# Designing a minibinder for fluoroacetyl-CoA thioesterase

The target is fluoroacetyl-CoA thioesterase from Pseudomonadota.

Target sequence: MALSVGLTNSEEIVVTEALTVPAMAHAFGSFTSMPPVFATAFMVAFAEYACLQLADEHLPPEQRTVGTHVDLSHLAATPIGMRVTANVELVEVEGRKLRYRVECRDEKDVICEGFHERAVIDVAKFGGRLAAKSQAA

Starting binder: GEKVNYSKYISENLVENGVEEAKMVTEGMSPEKQIKYLEEDYDFYSYALEDYKEEEETEEDKKLIKKLEALLKSLKAMIEEVKKQQ

In silico complex, binder last:
Amino acid sequence: MALSVGLTNSEEIVVTEALTVPAMAHAFGSFTSMPPVFATAFMVAFAEYACLQLADEHLPPEQRTVGTHVDLSHLAATPIGMRVTANVELVEVEGRKLRYRVECRDEKDVICEGFHERAVIDVAKFGGRLAAKSQAA
Amino acid sequence: GEKVNYSKYISENLVENGVEEAKMVTEGMSPEKQIKYLEEDYDFYSYALEDYKEEEETEEDKKLIKKLEALLKSLKAMIEEVKKQQ
Repeated sequence: MALSVGLTNSEEIVVTEALTVPAMAHAFGSFTSMPPVFATAFMVAFAEYACLQLADEHLPPEQRTVGTHVDLSHLAATPIGMRVTANVELVEVEGRKLRYRVECRDEKDVICEGFHERAVIDVAKFGGRLAAKSQAA
Repeated sequence: GEKVNYSKYISENLVENGVEEAKMVTEGMSPEKQIKYLEEDYDFYSYALEDYKEEEETEEDKKLIKKLEALLKSLKAMIEEVKKQQ
């Protein structure tokens, strides 16, 4: 495992209709009537993706990460068609726990600031423990 | 629910590294969270051991069973050690 403090990653997307607030209506009906802007849930997912990709580049194939904490502010609205860049930095590593600093920007503004935490897992073992939880329930 | 066969989630490498992995995962956790994680690890490996004993057919199976038994003993000792520190 070669994860160390100071590693960075940058990811870019374009906001599509599928990434807007109304797109969440498939799960939560009230969102249908909301403005068509980049949804906070998808901004958080995008930040998580940038952090996840950074970890994956430095982990062996049997390991991945799962999210454990989100402390992010959504600071400005972004319309369909605008580019959004996520810039993340690994700032703490403690055993299997990872802490990232996150910043997202659209073409005009900083739209996200804060921190995200993930845990390194063994995929097979995680699957087995999850199966045990489902059976016991 | 359908019975899960836990032997499919086990490899020799996973079992051999089981103590070290548990230490890395629980680093920085509260004693209560450490105990919970370790007890769930113990249960998972116990289910796998049970499945291997039902299907024991090869010398490799017998070797893995011994490693699982040693791992379970170590996990139990770790749980007791955390409890003593509370």

All structures and binding outcomes here are computed predictions rather than experimental measurements.

## Step 1

Q: How does E21→D, in the binder's first helix, alter the interaction with the target?

A: The predicted interaction is enhanced, and this design becomes the running best. The shorter D21 keeps the salt bridges to target R96 and K125, though it stops packing against K125. Binder V25 gains contact with R96, while binder Y45 draws back from K125. A shorter acid may hold the two basic side chains in a more favourable arrangement.

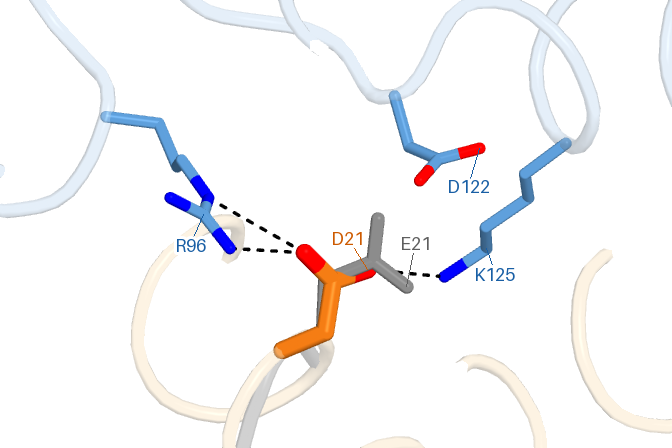
E21→D near target R96, D122 and K125, with the old side chain in gray, the new one in orange and target residues in blue. Throughout, dashed lines are the polar contacts of just the one model drawn; the text follows the consensus of the predictions, so the two can differ.

## Step 2

Q: Does L14→E, also in the binder's first helix, damage binding?

A: It does; predicted binding suffers badly, and the mutation is dropped. L14 rests against target K125, whereas the variant cannot be placed reliably on the target. An acid beside a lysine looks attractive, but this position probably needs a nonpolar side chain against the lysine's hydrocarbon stem.

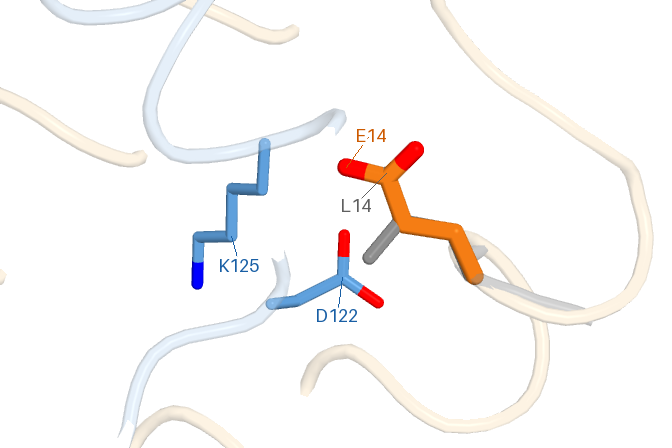
L14→E overlaid on the earlier design's pose, with target D122 and K125.

## Step 3

Q: Does D41→N, in the binder's second helix, favour or disfavour binding?

A: It strongly disfavours predicted binding, so D41 stays. The aspartate forms salt bridges with both K125 and R129 of the target, and no dependable binding mode emerges with asparagine. Because the two side chains are nearly the same size, the missing negative charge is the likely cause.

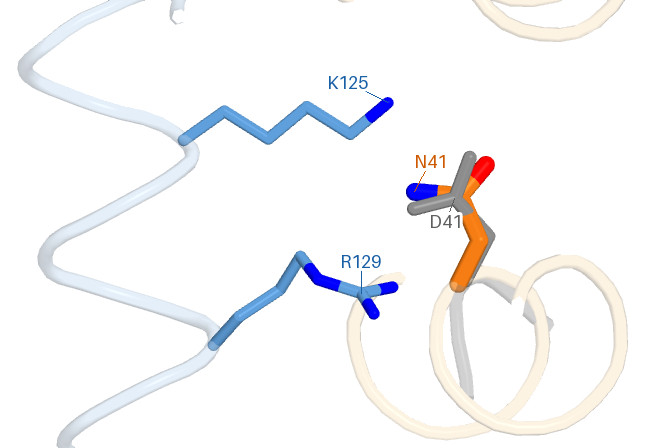
D41→N overlaid on the earlier design's pose, with target K125 and R129.

## Step 4

Q: What does Y9→M, in the binder's N-terminal loop, do to the interaction?

A: The modelled interaction is greatly diminished, and Y9 is retained. Its ring lies over target G127, G128 and A131, where the small residues leave the helix surface open. The variant's position on the target is uncertain. Flexible methionine is plausibly a poor substitute for a flat ring on such a patch.

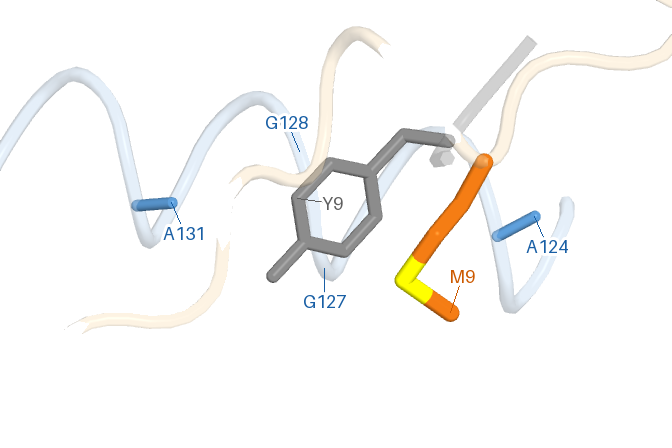
Y9→M overlaid on the earlier design's pose, with target A124, G127, G128 and A131.

## Step 5

Q: Do Y37→P, D41→F and Y45→F, all in the binder's second helix, harm binding?

A: They do; predicted binding falls sharply, and all are discarded. In the running best, Y37 hydrogen-bonds to target K125 and packs against R129, D41 pairs with both, and Y45 only grazes K125. The variant yields no trustworthy complex. Losing the charge at 41 could be enough, given step 3, and proline may also distort the helix, but the effects cannot be separated.

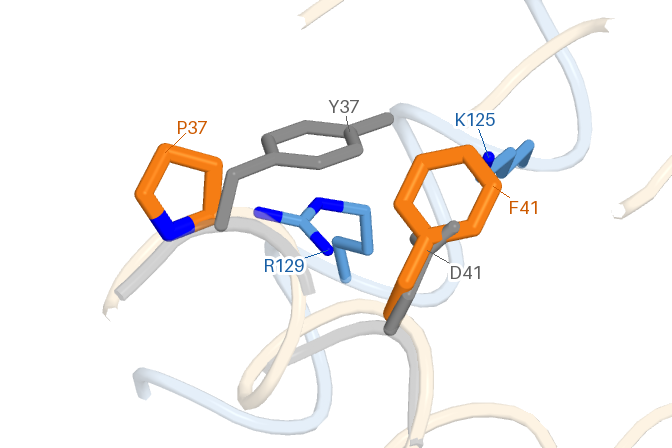
D41→F and Y37→P overlaid on the earlier design's pose, with target K125 and R129.

## Step 6

Q: Do K3→E in the binder's N-terminal loop and Y45→W and Y47→L in its second helix help or hinder binding?

A: They hinder predicted binding, and the running best stands. K3 has no lasting contact with the target, Y45 brushes target K125, and Y47 sits against target A132. The variant's placement is unreliable. Tryptophan might crowd the interface, or leucine might cover A132 less well, but no single mutation can be blamed.

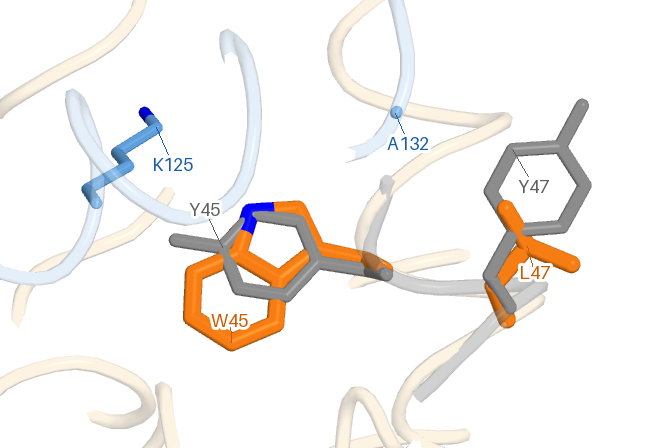
Y45→W and Y47→L with target K125 and A132.

## Step 7

Q: How do V25→M, K53→R and L64→V, in the binder's first, second and third helices respectively, change the interaction?

A: The computed interaction is enhanced, and all three enter the running best. M25 packs against target R96, as valine does, while positions 53 and 64 make no consistent target contact before or after. Elsewhere, binder Y6 gains a hydrogen bond to the backbone of target A131, Y37 gains a backbone hydrogen bond with target R129, and M24 meets target G95 as E27 leaves it. The longer methionine may help settle the interface, although the credit belongs to the set.

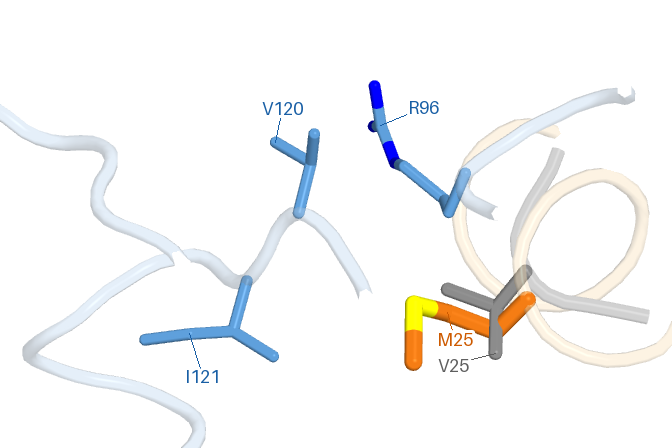
V25→M with target R96, V120 and I121.

## Step 8

Q: Is V4→I, in the binder's N-terminal loop, detrimental to binding?

A: It isn't; predicted binding is stable, and the running best keeps V4. Both side chains lie against target A131 and Q135. The extra carbon finds no new partner, which suggests that valine already covers what is available here.

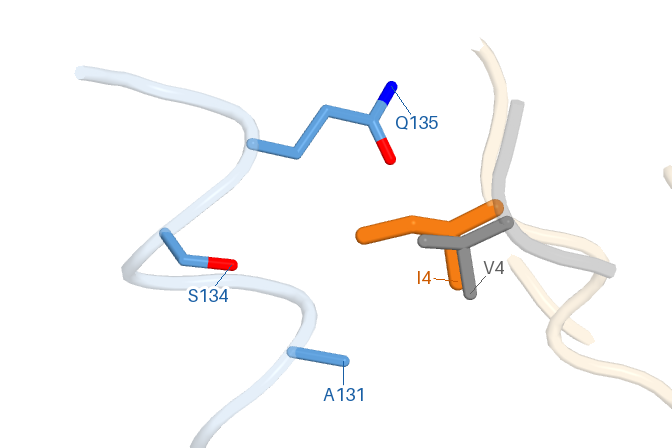
V4→I with target A131, S134 and Q135.

## Step 9

Q: Do the binder mutations Y9→A, E27→N and Y37→W work for or against binding?

A: They work heavily against predicted binding and are not kept. Alanine removes the ring covering target G127, G128 and A131. Tryptophan lacks the hydroxyl of Y37, which hydrogen-bonds to target K125, and asparagine replaces a loop residue touching target E94. No convincing complex results. Losing the ring at 9 fits step 4 as an explanation, though the other mutations may contribute.

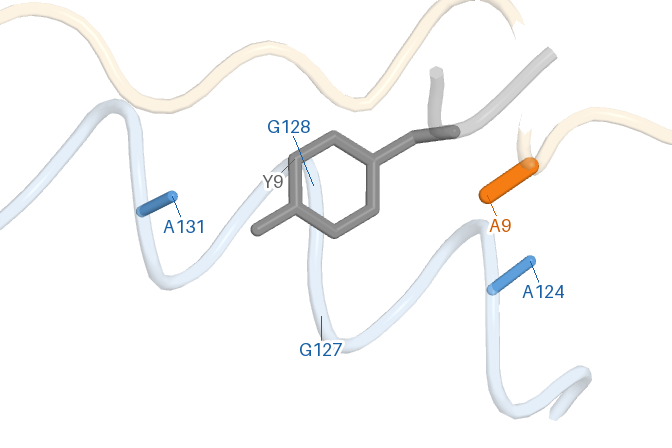
Y9→A with target A124, G127, G128 and A131.

## Step 10

Q: What effect do the binder mutations D21→H, E27→Y and F44→H have on the interaction?

A: The predicted interaction is severely diminished, so the running best is unchanged. D21 bridges target R96 and K125, E27 touches target E94, and F44, in the second helix, covers target G128 and R129. The variant has no well-defined position on the target. Histidine removes a negative charge at 21 and makes 44 more polar; either could be costly, and tyrosine's share is unknown.

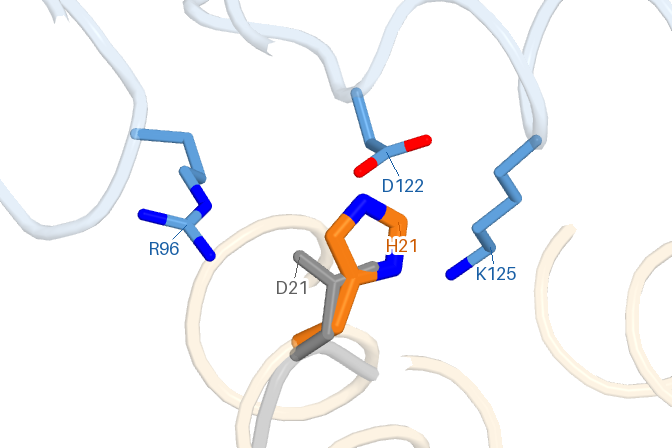
D21→H overlaid on the earlier design's pose, with target R96, D122 and K125.

## Step 11

Q: Does F44→L alone damage binding?

A: It doesn't; predicted binding improves, and L44 joins the running best. Leucine packs against the same target residues, G128 and R129, while binder Y6 loses its hydrogen bond to the A131 backbone. These contacts do not explain the gain. Perhaps a smaller nonpolar side chain sits more comfortably beside the arginine's stem.

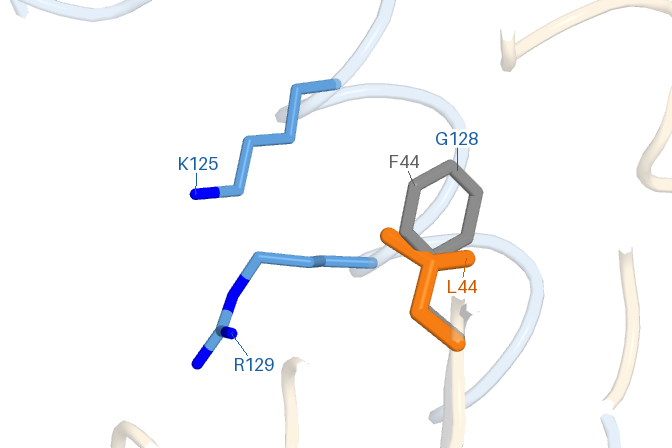
F44→L with target K125, G128 and R129.

## Step 12

Q: Does E27→R, in the loop after the binder's first helix, favour or disfavour binding?

A: It does neither in the prediction, and E27 remains. The glutamate lies close to target E94, a pairing of like charges. Arginine removes that pairing and packs against E94 and G95, but forms no salt bridge. Charge at this position appears to matter little.

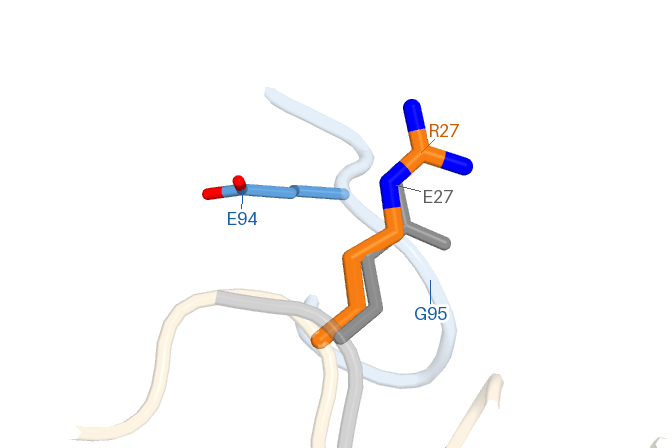
E27→R with target E94 and G95.

## Step 13

Q: How do E20→Q and M24→E, in the binder's first helix, affect the interaction?

A: They leave the predicted interaction essentially unaltered and are not adopted. Position 20 has no persistent target contact in either form. M24 lies against target G95 and R96; E24 gives up G95 but keeps R96 and adds a salt bridge to it. Binder V4 also loses touch with target A131. The new charge pair may simply offset the lost packing.

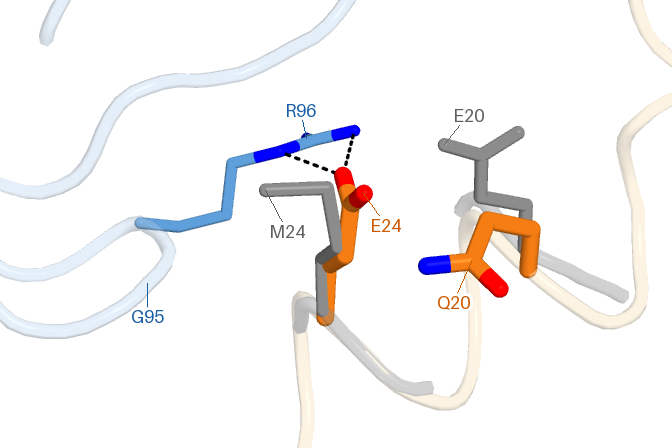
M24→E and E20→Q with target G95 and R96.

## Step 14

Q: Do the binder loop mutations Y9→F and E27→K impair binding?

A: They don't; modelled binding holds steady, and the running best stays as it is. F9 covers target G127, G128 and A131 just as tyrosine does. K27 touches target E94 and G95, like the arginine in step 12. Alongside steps 4 and 9, this suggests that position 9 needs its ring but can spare the hydroxyl.

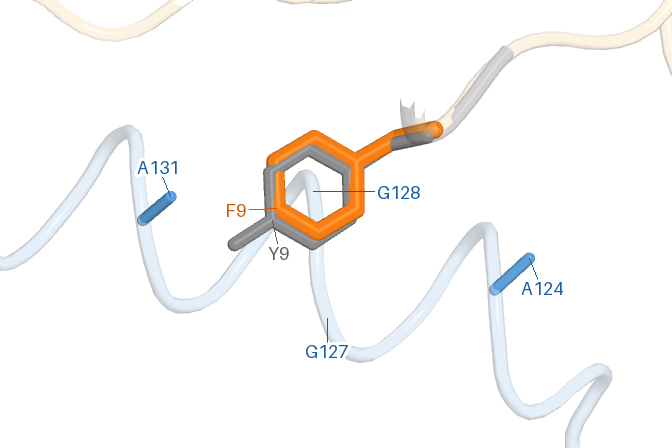
Y9→F with target A124, G127, G128 and A131.

## Step 15

Q: Are the binder mutations Y6→V and D41→Q favourable or unfavourable for binding?

A: They are very unfavourable for predicted binding, and both are rejected. Y6, in the N-terminal loop, packs against target A131 and A132 and hydrogen-bonds to the A132 backbone. D41 pairs with target K125 and R129. The variant cannot be positioned with confidence. Neutralising 41 again is a likely cause, so the cost of shrinking Y6 remains unknown.

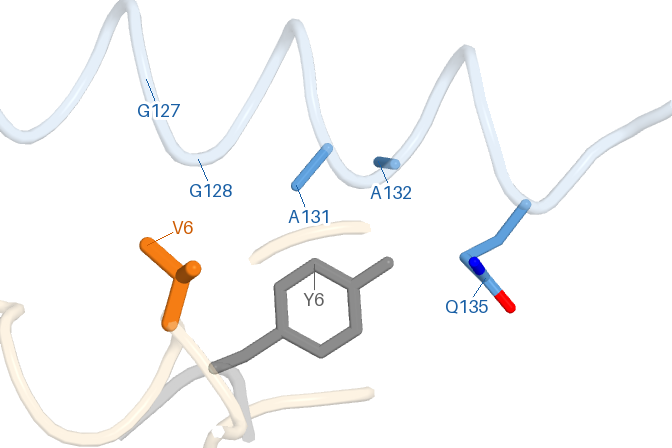
Y6→V overlaid on the earlier design's pose, with target G127, G128, A131, A132 and Q135.

## Step 16

Q: How do the binder mutations L14→V and E27→I alter the interaction?

A: The predicted interaction is enhanced, and both are carried forward. Where L14 packs against target K125, V14 only skims D122, A124 and K125, but it remains nonpolar, unlike the glutamate of step 2. I27 removes the like-charge pairing with target E94 and packs against E94 and G95. Arginine and lysine do the same without benefit, so any gain may come from isoleucine's nonpolar shape or from V14; neither is tested alone.

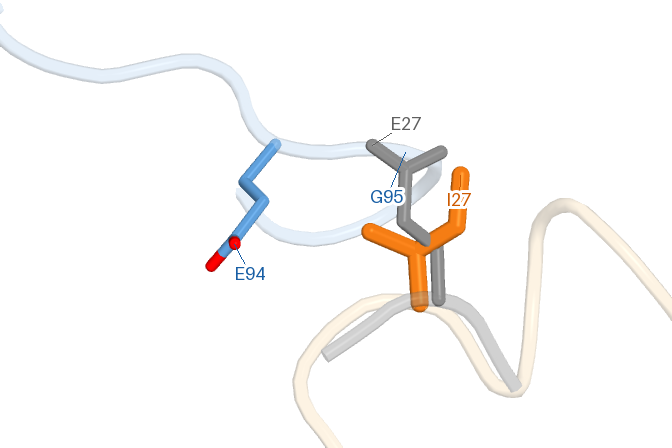
E27→I with target E94 and G95.

## What this target wants from a binder

The best design overall comes from step 16 and carries L14→V, E21→D, V25→M, E27→I, F44→L, K53→R and L64→V. It is predicted to bind far better than the starting binder, with a confidently modelled interface.

Final binder: GEKVNYSKYISENVVENGVEDAKMMTIGMSPEKQIKYLEEDYDLYSYALEDYREEEETEEDKKVIKKLEALLKSLKAMIEEVKKQQ

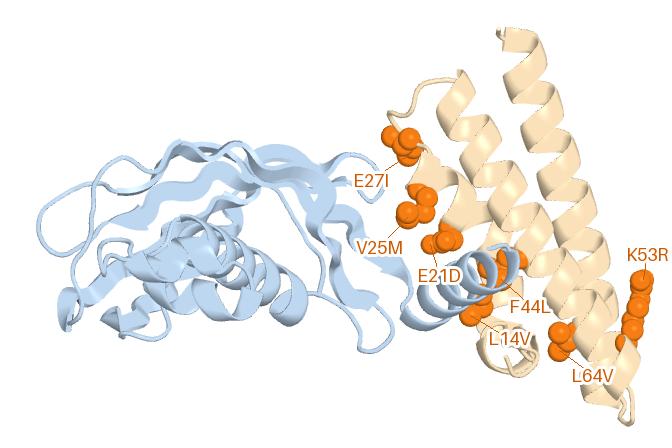
The final complex, with the target in pale blue, the binder in pale orange and the side chains that differ from the start as orange spheres.

The predictions favour acids facing the target's basic residues. Binder D21 pairs with R96 and K125, and does better than glutamate. D41 pairs with K125 and R129, supported by E40 at R129 and by Y37, which contacts both.

Along the target helix from G127 to Q135, they favour close packing: an aromatic ring at binder position 9, leucine over phenylalanine at 44, and valine or isoleucine at 4. Y6 and Y47 also cover this helix, although neither is tested alone. Nonpolar residues at 14, 25 and 27 feature in the best design, while position 24 appears to accept either methionine or glutamate.

The changes to avoid, by these predictions, are neutralising D41, placing an acid at 14 and removing the ring at 9. Replacing D21 with histidine, or Y37 with proline or tryptophan, is also suspect, on evidence from combined mutations only. A positive charge at 27 or an added salt bridge at 24 brings no evident predicted gain.